The site on this DUF5333 domain-containing protein from Tateyamaria is a mostly helical surface where aliphatic side chains and a tyrosine lie among acidic and basic groups. A binder has to cover the nonpolar parts without leaving the neighbouring charges short of water or a partner. The binder here is a nanobody of 114 residues. All structures and changes in binding come from a computational model that judges predicted interfaces, and none has been measured.

Target: MRAMTMTMALILSLSAGAISAKPHLRDVPEVDGTLLAVGIADEIRKNCPAISARMVKALGVVRAVGARARALGYSDAEIDAYRKSDTEKARLRAQRDAYLAEAGATPGASDGYCRLGREEIEKGGQVGALLRMN

Starting nanobody: DVQLQESGGGLVQAGGSLRLSCAASGSLSFRGLAGWWRQAPGKEREFVARILNGLITSLADSVKGRFTISIDSAENTLALQMNRLKPEDTAVYYCFAIEEGKYWGQGTQVTVSS

The predicted pose of the binder on its target:
């Protein structure tokens, strides 16, 4: 898993875009994608009683994303603006909901959430790493 | 204005490989959810693979271990690498992308012969 994340980090080195400035945080996969993974995991655990969030790990992942953004040259103000942006929150929620819907997890249908949660845990990716079976 | 264009389909012998590509034009990108569905003759469209944010991937059980989904951000293309193809993989393959609406490609035929 971390090797795949490192591959995505290479995409972030878009030539340290001094000419175009560094990309907006929404275009930094290891930042934006991690927040998406957390949001997907949170929706799964809220809608599937058989699955719990790994809360300590989730907090660590969120902290590490902030630290990684700073290491990539983003200021605390840039990170805070991204995190608190209503526009970015709405975009992330829409992407989360599209992923859930495409996977067959819709409001009121806990079976879809539980099936997805089990698949994510078995797959061992970013979402599954934040979850555990009860 | 905005559209998705598949390429890379064709005829291949069982056990062979194909790489499908899906190019996005206009302001459409693969930063959101994107993926592939397929439709065999006389069957309903079925899920093949999806990728979210270039990072979170999922594949149908029938293709796990054989297919890989990826995005090339520089070329603004979505790819599906298909290895160890079987006759039952014969179908029209459609790419899709979701940003503020759902977009579908026109489809590309993949035919796997024994």
């Amino acid at each position: 898993m971390r090797a795949m994340t490192m591959t995505m980090a290479l995409i972030l080195s878009l030539s340290a875009g001094a000419i175009s400035a560094k990309p907006h945080l929404r275009d930094v996969p290891e930042v934006d994608g991690t927040l998406l993974a957390v949001g997907i995991a949170d929706e799964i655990r809220k809608n599937c009683p058989a699955i719990s969030a790994r809360m300590v790990k989730a907090l660590g992942v969120v902290r590490a994303v902030g630290a990684r953004a700073r290491a990539l040259g983003y200021s605390d103000a840039e990170i805070d603006a991204y995190r608190k942006s209503d526009t970015e929150k709405a975009r992330l929620r829409a992407q989360r909901d599209a992923y859930l819907a495409e996977a067959g997890a819709t409001p009121g249908a806990s079976d879809g959430y539980c099936r997805l949660g089990r698949e994510e845990i078995e797959k061992g990716g970013q979402v599954g790493a934040l979850l555990r079976m009860n | 204005d905005v559209q998705l264009q598949e390429s890379g389909g064709g005829l291949v012998q069982a056990g062979g490989s194909l790489r499908l590509s899906c190019a996005a034009s206009g302001s459409l990108s693969f930063r959101g959810l994107a993926g592939w569905w397929r439709q065999a003759p006389g069957k309903e469209r079925e899920f093949v693979a999806r990728i979210l944010n270039g990072l979170i991937t999922s594949l149908a059980d029938s293709v796990k271990g054989r297919f890989t989904i990826s995005i090339d951000s520089a070329e603004n293309t979505l790819a599906l690498q298909m290895n160890r193809l079987k006759p039952e993989d014969t179908a029209v393959y459609y790419c899709f992308a979701i940003e503020e609406g759902k977009y579908w490609g026109q489809g590309t035929q993949v035919t796997v012969s024994s």

Numbering runs sequentially along each chain and follows no antibody scheme. At the outset, CDR2 lies against the target's Leu36, Ala37, Tyr99 and Val127. The nanobody's Leu33, Trp37, Arg50, Phe96 and Lys102 gather around target Glu102, and its Arg31 pairs with target Asp27. Every change is made in the nanobody, starting from the best design so far, called the incumbent.

When isoleucine is introduced in place of both Leu52 and Leu55, predicted binding is greatly weakened. The model finds no reliable way to seat this mutant. In the incumbent, Leu52 rests on target Leu36 and Tyr99, while Leu55 only grazes target Pro29, Gly33 and Gln126. Isoleucine is the same size but branches nearer the backbone, which may disturb CDR2 at either position.

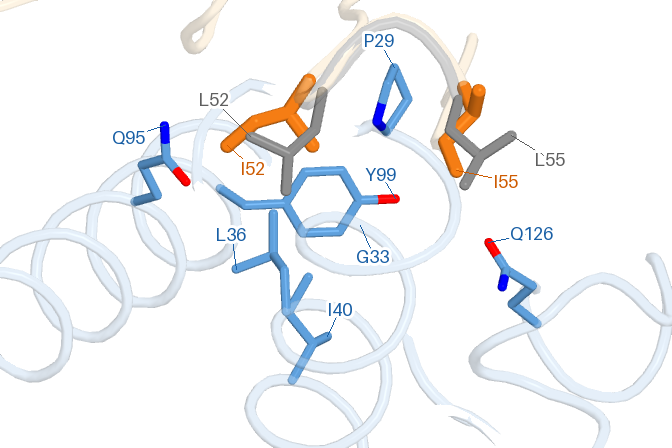
Isoleucine in place of Leu52 and Leu55 near target Pro29, Leu36, Tyr99 and Gln126, with old side chains gray, new ones orange and target residues blue. The close-ups each come from a single predicted structure, whose polar contacts are dashed; a bond that most other predictions lack is treated as absent in the text.

Predicted binding with histidine in place of Arg50 and glutamine in place of Leu55 worsens sharply. Arg50 lies along target Tyr99, Glu102 and Ala103. Histidine is shorter and mostly uncharged, and glutamine makes position 55 polar. Either could matter, and the mutant has no dependable pose to examine.

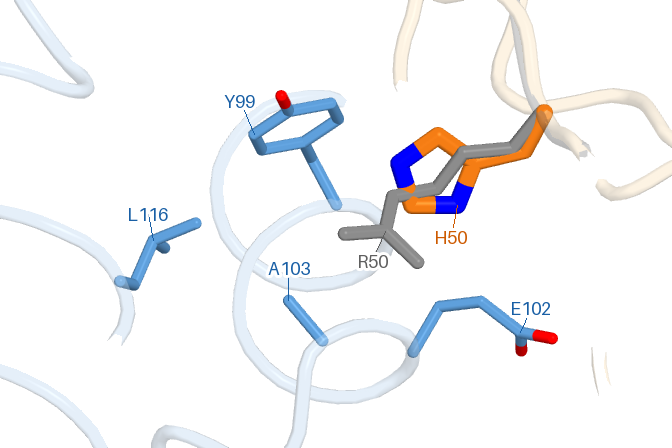
Histidine in place of Arg50, overlaid on the incumbent's pose beside target Tyr99, Glu102 and Ala103.

Isoleucine in place of Thr57 with glycine in place of Glu100, compared with the incumbent, is predicted to enhance affinity. Position 57 keeps its hydrogen bond to target Lys123, which is made through the backbone, and position 100 in CDR3 has no lasting contact before or after. Nearby, the nanobody's Ile56 gains packing against target Leu36, and its Ser58 a hydrogen bond to target Tyr99. CDR2 may settle more closely, though neither change can be credited alone. Both are carried forward.

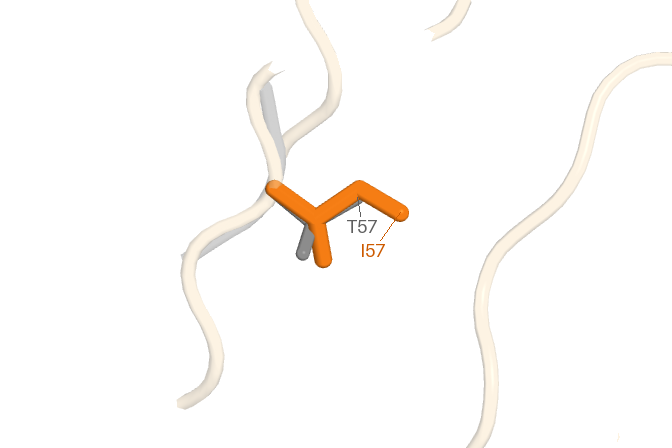
Isoleucine in place of Thr57, with no target residue near enough to be drawn.

When phenylalanine is introduced in place of Leu55, predicted binding is improved. In the incumbent the leucine leans only on target Pro29, whereas the ring also covers target Glu30, Gly33 and Gln126. A glycine leaves the surface of a helix open, and a flat ring is well suited to lying there. The added coverage seems to outweigh the loss of the contacts between the nanobody's Asn53 and that same glycine. This mutant becomes the incumbent.

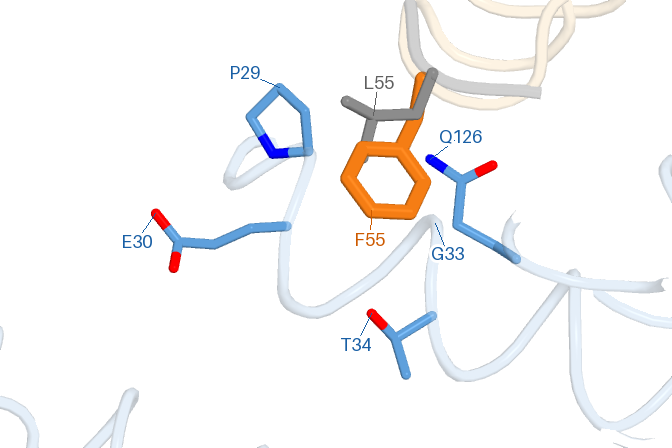
Phenylalanine in place of Leu55, with target Pro29, Glu30, Gly33 and Gln126.

Binding with glycine in place of Lys102 is predicted to worsen greatly. The lysine, in CDR3, forms a salt bridge with target Glu102, and without it no convincing complex emerges. An acid surrounded by nonpolar side chains probably needs this countercharge, although glycine may also loosen the loop.

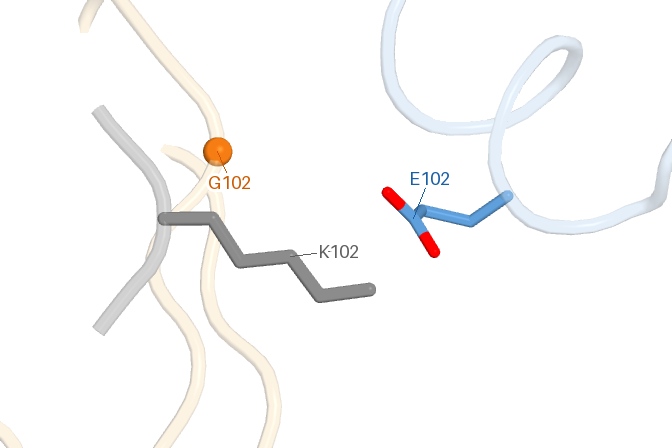
Glycine in place of the nanobody's Lys102, with target Glu102.

Asparagine in place of Ser29 is predicted to preserve affinity at about the incumbent's level. Neither small polar residue makes a persistent contact from this part of CDR1, so there is little to gain or lose. The incumbent stands.

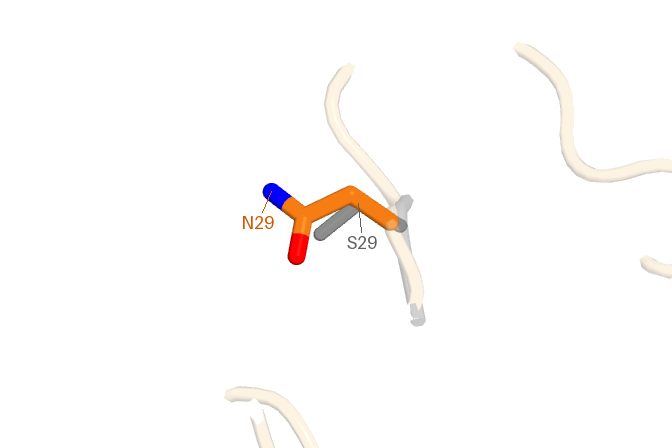
Asparagine in place of Ser29, with no target residue within drawing distance.

When tyrosine is introduced in place of Arg31, leucine in place of Asn53 and Phe55, and phenylalanine in place of Lys102, predicted binding is severely weakened. The mutant cannot be placed with confidence. It gives up the side chains that form salt bridges to target Asp27 and Glu102 and a hydrogen bond to target Asp32, as well as the ring over target Gly33. Added hydrophobic surface is probably a poor exchange opposite these acids.

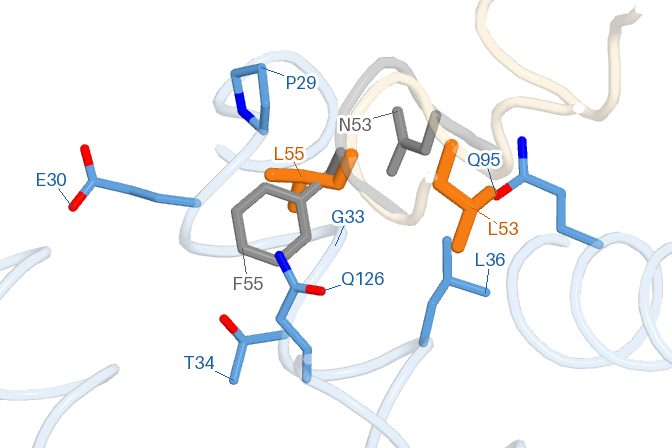
Leucine in place of Asn53 and Phe55, overlaid on the incumbent's pose near target Pro29, Gly33, Leu36 and Gln126.

Predicted binding with asparagine in place of Ser29, lysine in place of Arg31, glutamine in place of Gly54 and valine in place of Ile98 improves. Lys31 keeps the salt bridge to target Asp27, Val98 still touches target Ala98, and Asn29 stays clear of the interface. Gln54 adds packing against target Pro29, and the framework's Trp37 now rests against target Glu102. The asparagine made little difference alone, so the gain probably lies among the other changes. All four pass into the new incumbent.

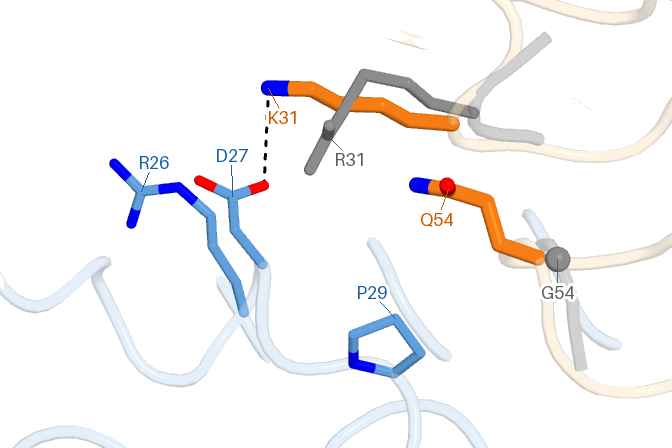
Lysine in place of Arg31 and glutamine in place of Gly54, with target Arg26, Asp27 and Pro29.

Glutamine in place of Gly32 and Ile57, tryptophan in place of Arg50 and threonine in place of Phe55 are together predicted to reduce affinity greatly. No credible pose remains. Gly32 only brushes target Gln95 and may leave little room for a side chain, while threonine is too small to stand in for the ring at 55. Tryptophan, like histidine earlier, removes a long, flexible cation from beside target Glu102, though again in the company of other changes.

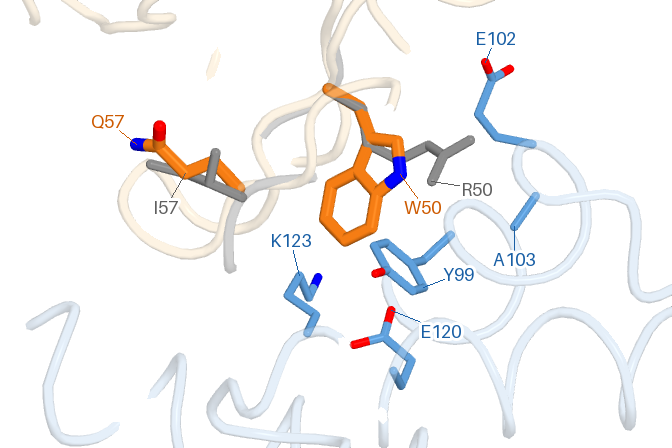
Tryptophan in place of Arg50 and glutamine in place of Ile57, overlaid on the incumbent's pose near target Tyr99, Glu102 and Lys123.

When valine is introduced in place of Leu52 and tryptophan in place of Ile56, predicted binding is much weakened. The incumbent's two residues share target Leu36 and Tyr99, and Ile56 also reaches target Ala37 and Val127. The mutant's placement is uncertain, but shortening one side chain while greatly enlarging the other plausibly spoils a close fit, even though both stay hydrophobic.

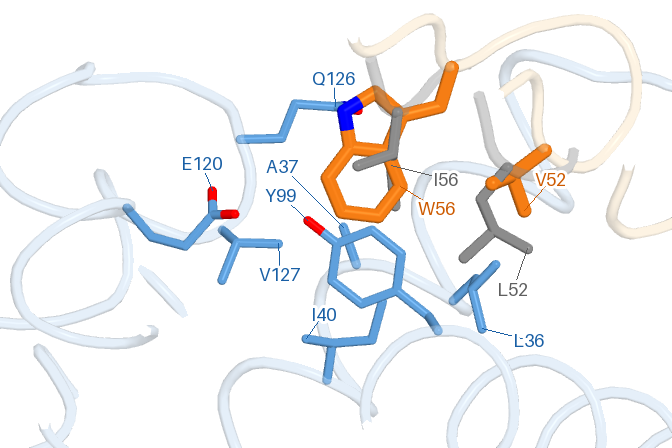
Valine in place of Leu52 and tryptophan in place of Ile56, among target Leu36, Ala37, Tyr99 and Val127.

Binding with methionine in place of Phe55 and threonine in place of Ile56 is computed to worsen markedly. Met55 retains only target Pro29 from the ring's former partners. Thr56 withdraws from target Leu36, Ala37 and Val127 and merely skims target Tyr99 and Gln126. The nanobody's Asn53 returns to target Gly33, apparently small compensation for so much lost nonpolar contact.

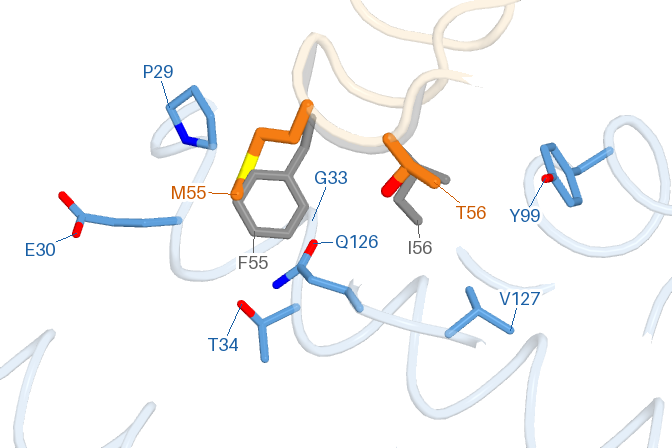
Methionine in place of Phe55 and threonine in place of Ile56, with target Pro29, Gly33, Tyr99, Gln126 and Val127.

Isoleucine in place of both Leu33 and Phe96, compared with the incumbent, is predicted to reduce affinity substantially. Ile33 keeps the leucine's partners, target Ala98, Tyr99 and Glu102, but Ile96 no longer reaches that glutamate. The losses spread: the nanobody's Trp37 gives up its hydrogen bond to target Glu102, Arg50 leaves target Ala103, and Ile56 leaves target Tyr99. The residues around the glutamate appear to position one another.

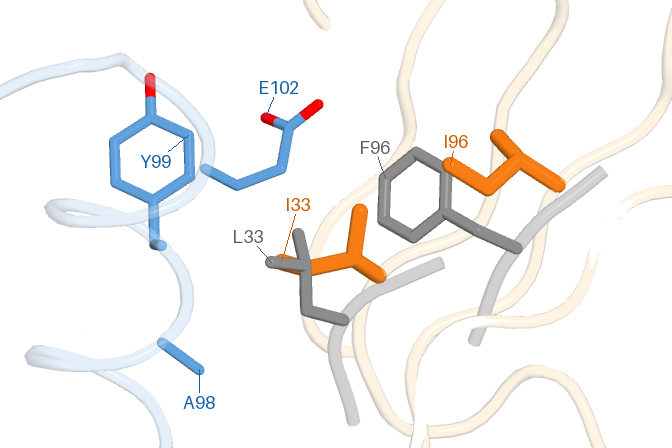
Isoleucine in place of Leu33 and Phe96, with target Ala98, Tyr99 and Glu102.

When asparagine is introduced in place of Lys31, methionine in place of Leu52, aspartate in place of Ile57 and tyrosine in place of Lys102, predicted binding is greatly weakened. The model again settles on no trustworthy arrangement. The cations that pair with target Asp27 and Glu102 are both gone, and an acid is added opposite an already acidic site. This agrees with the earlier loss of Lys102 alone, though the other changes may contribute.

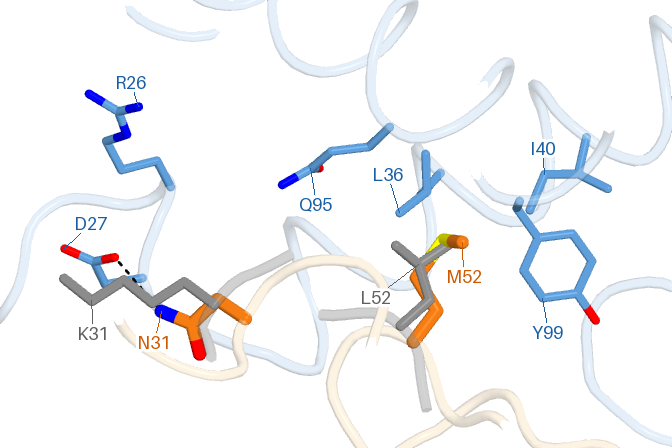
Methionine in place of Leu52 and asparagine in place of Lys31, with target Asp27, Leu36 and Tyr99.

Predicted binding with methionine in place of Leu33 and Ile56, valine in place of Leu52 and tryptophan in place of Phe96 worsens steeply. Met33 and Trp96 keep their predecessors' partners. Val52, however, loses target Leu36, and Met56 trades target Tyr99 and Val127 for Gln126. The nanobody's Trp37 parts from target Glu102, and its Arg50 from target Tyr99. New hydrogen bonds from Asn53 to the backbone of target Gly33 and to target Gln95 do not seem to repay the disrupted packing.

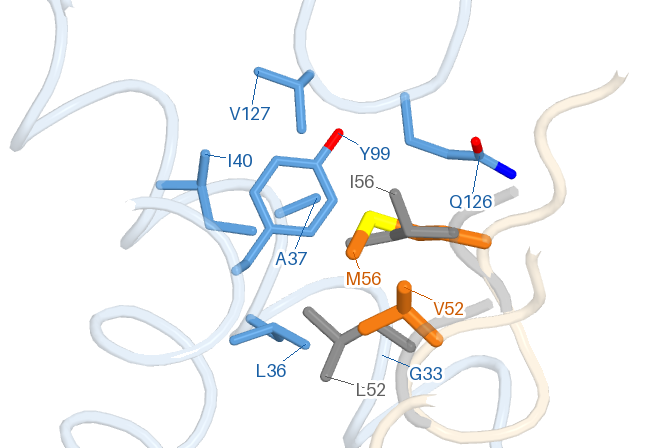
Methionine in place of Ile56 and valine in place of Leu52, with target Leu36, Ala37, Tyr99, Gln126 and Val127.

Glycine in place of Asn53 with threonine in place of Ser58 is predicted to enhance affinity. Thr58 keeps the serine's hydrogen bonds to target Tyr99 and Lys123. Gly53 surrenders a hydrogen bond to target Asp32 and only lightly meets target Pro29 and Leu36, while the nanobody's Leu52 gains packing against target Gln95. The contacts do not fully explain the gain; glycine may ease the CDR2 turn, or threonine may steady the strand after it. Both changes are kept.

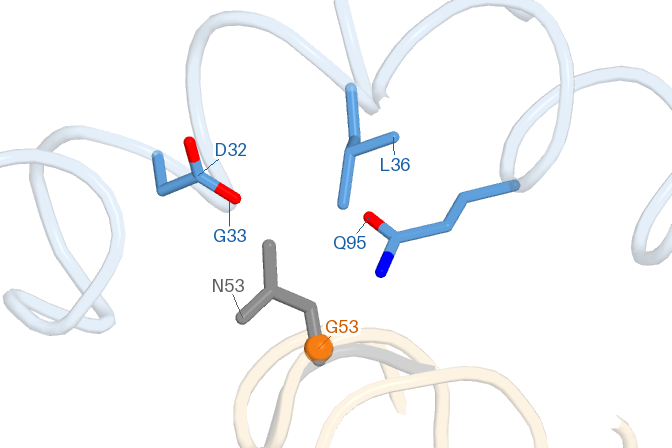
Glycine in place of Asn53, with target Asp32, Gly33, Leu36 and Gln95.

This mutant is the best design overall, with a confidently modelled interface and predicted binding far better than that of the starting nanobody. It carries Asn29, Lys31, Gly53, Gln54, Phe55, Ile57, Thr58, Val98 and Gly100.

Final nanobody: DVQLQESGGGLVQAGGSLRLSCAASGSLNFKGLAGWWRQAPGKEREFVARILGQFIITLADSVKGRFTISIDSAENTLALQMNRLKPEDTAVYYCFAVEGGKYWGQGTQVTVSS

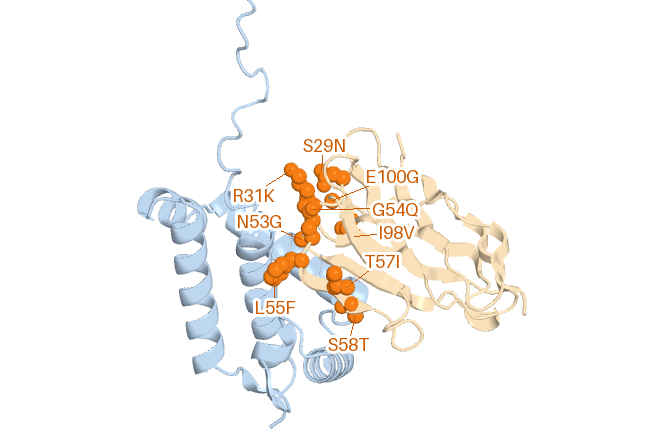
The whole final complex, with the target pale blue, the nanobody pale orange and side chains that differ from the start as orange spheres.

The predictions favor a binder that fits the target's nonpolar patch closely and answers the acids beside it. In CDR2, that means leucine at 52 and isoleucine at 56 against target Leu36 and Tyr99, and an aromatic ring at 55 over target Pro29 and Gly33. A hydroxyl at 58 and the backbone at 57 supply hydrogen bonds to target Lys123. Target Glu102 is best served by a cation at 102, with the nanobody's Leu33, Trp37, Arg50 and Phe96 kept in place nearby, and target Asp27 accepts either lysine or arginine at 31. There is more freedom at 29, 53, 54, 98 and 100.

The predictions disfavor removing those positive charges, giving up the ring at 55, and altering the size or branching of the aliphatic and aromatic residues at 33, 52, 56 and 96. Only the preferences at 55 and 102 rest on single changes, and the others are inferred from mutants carrying several.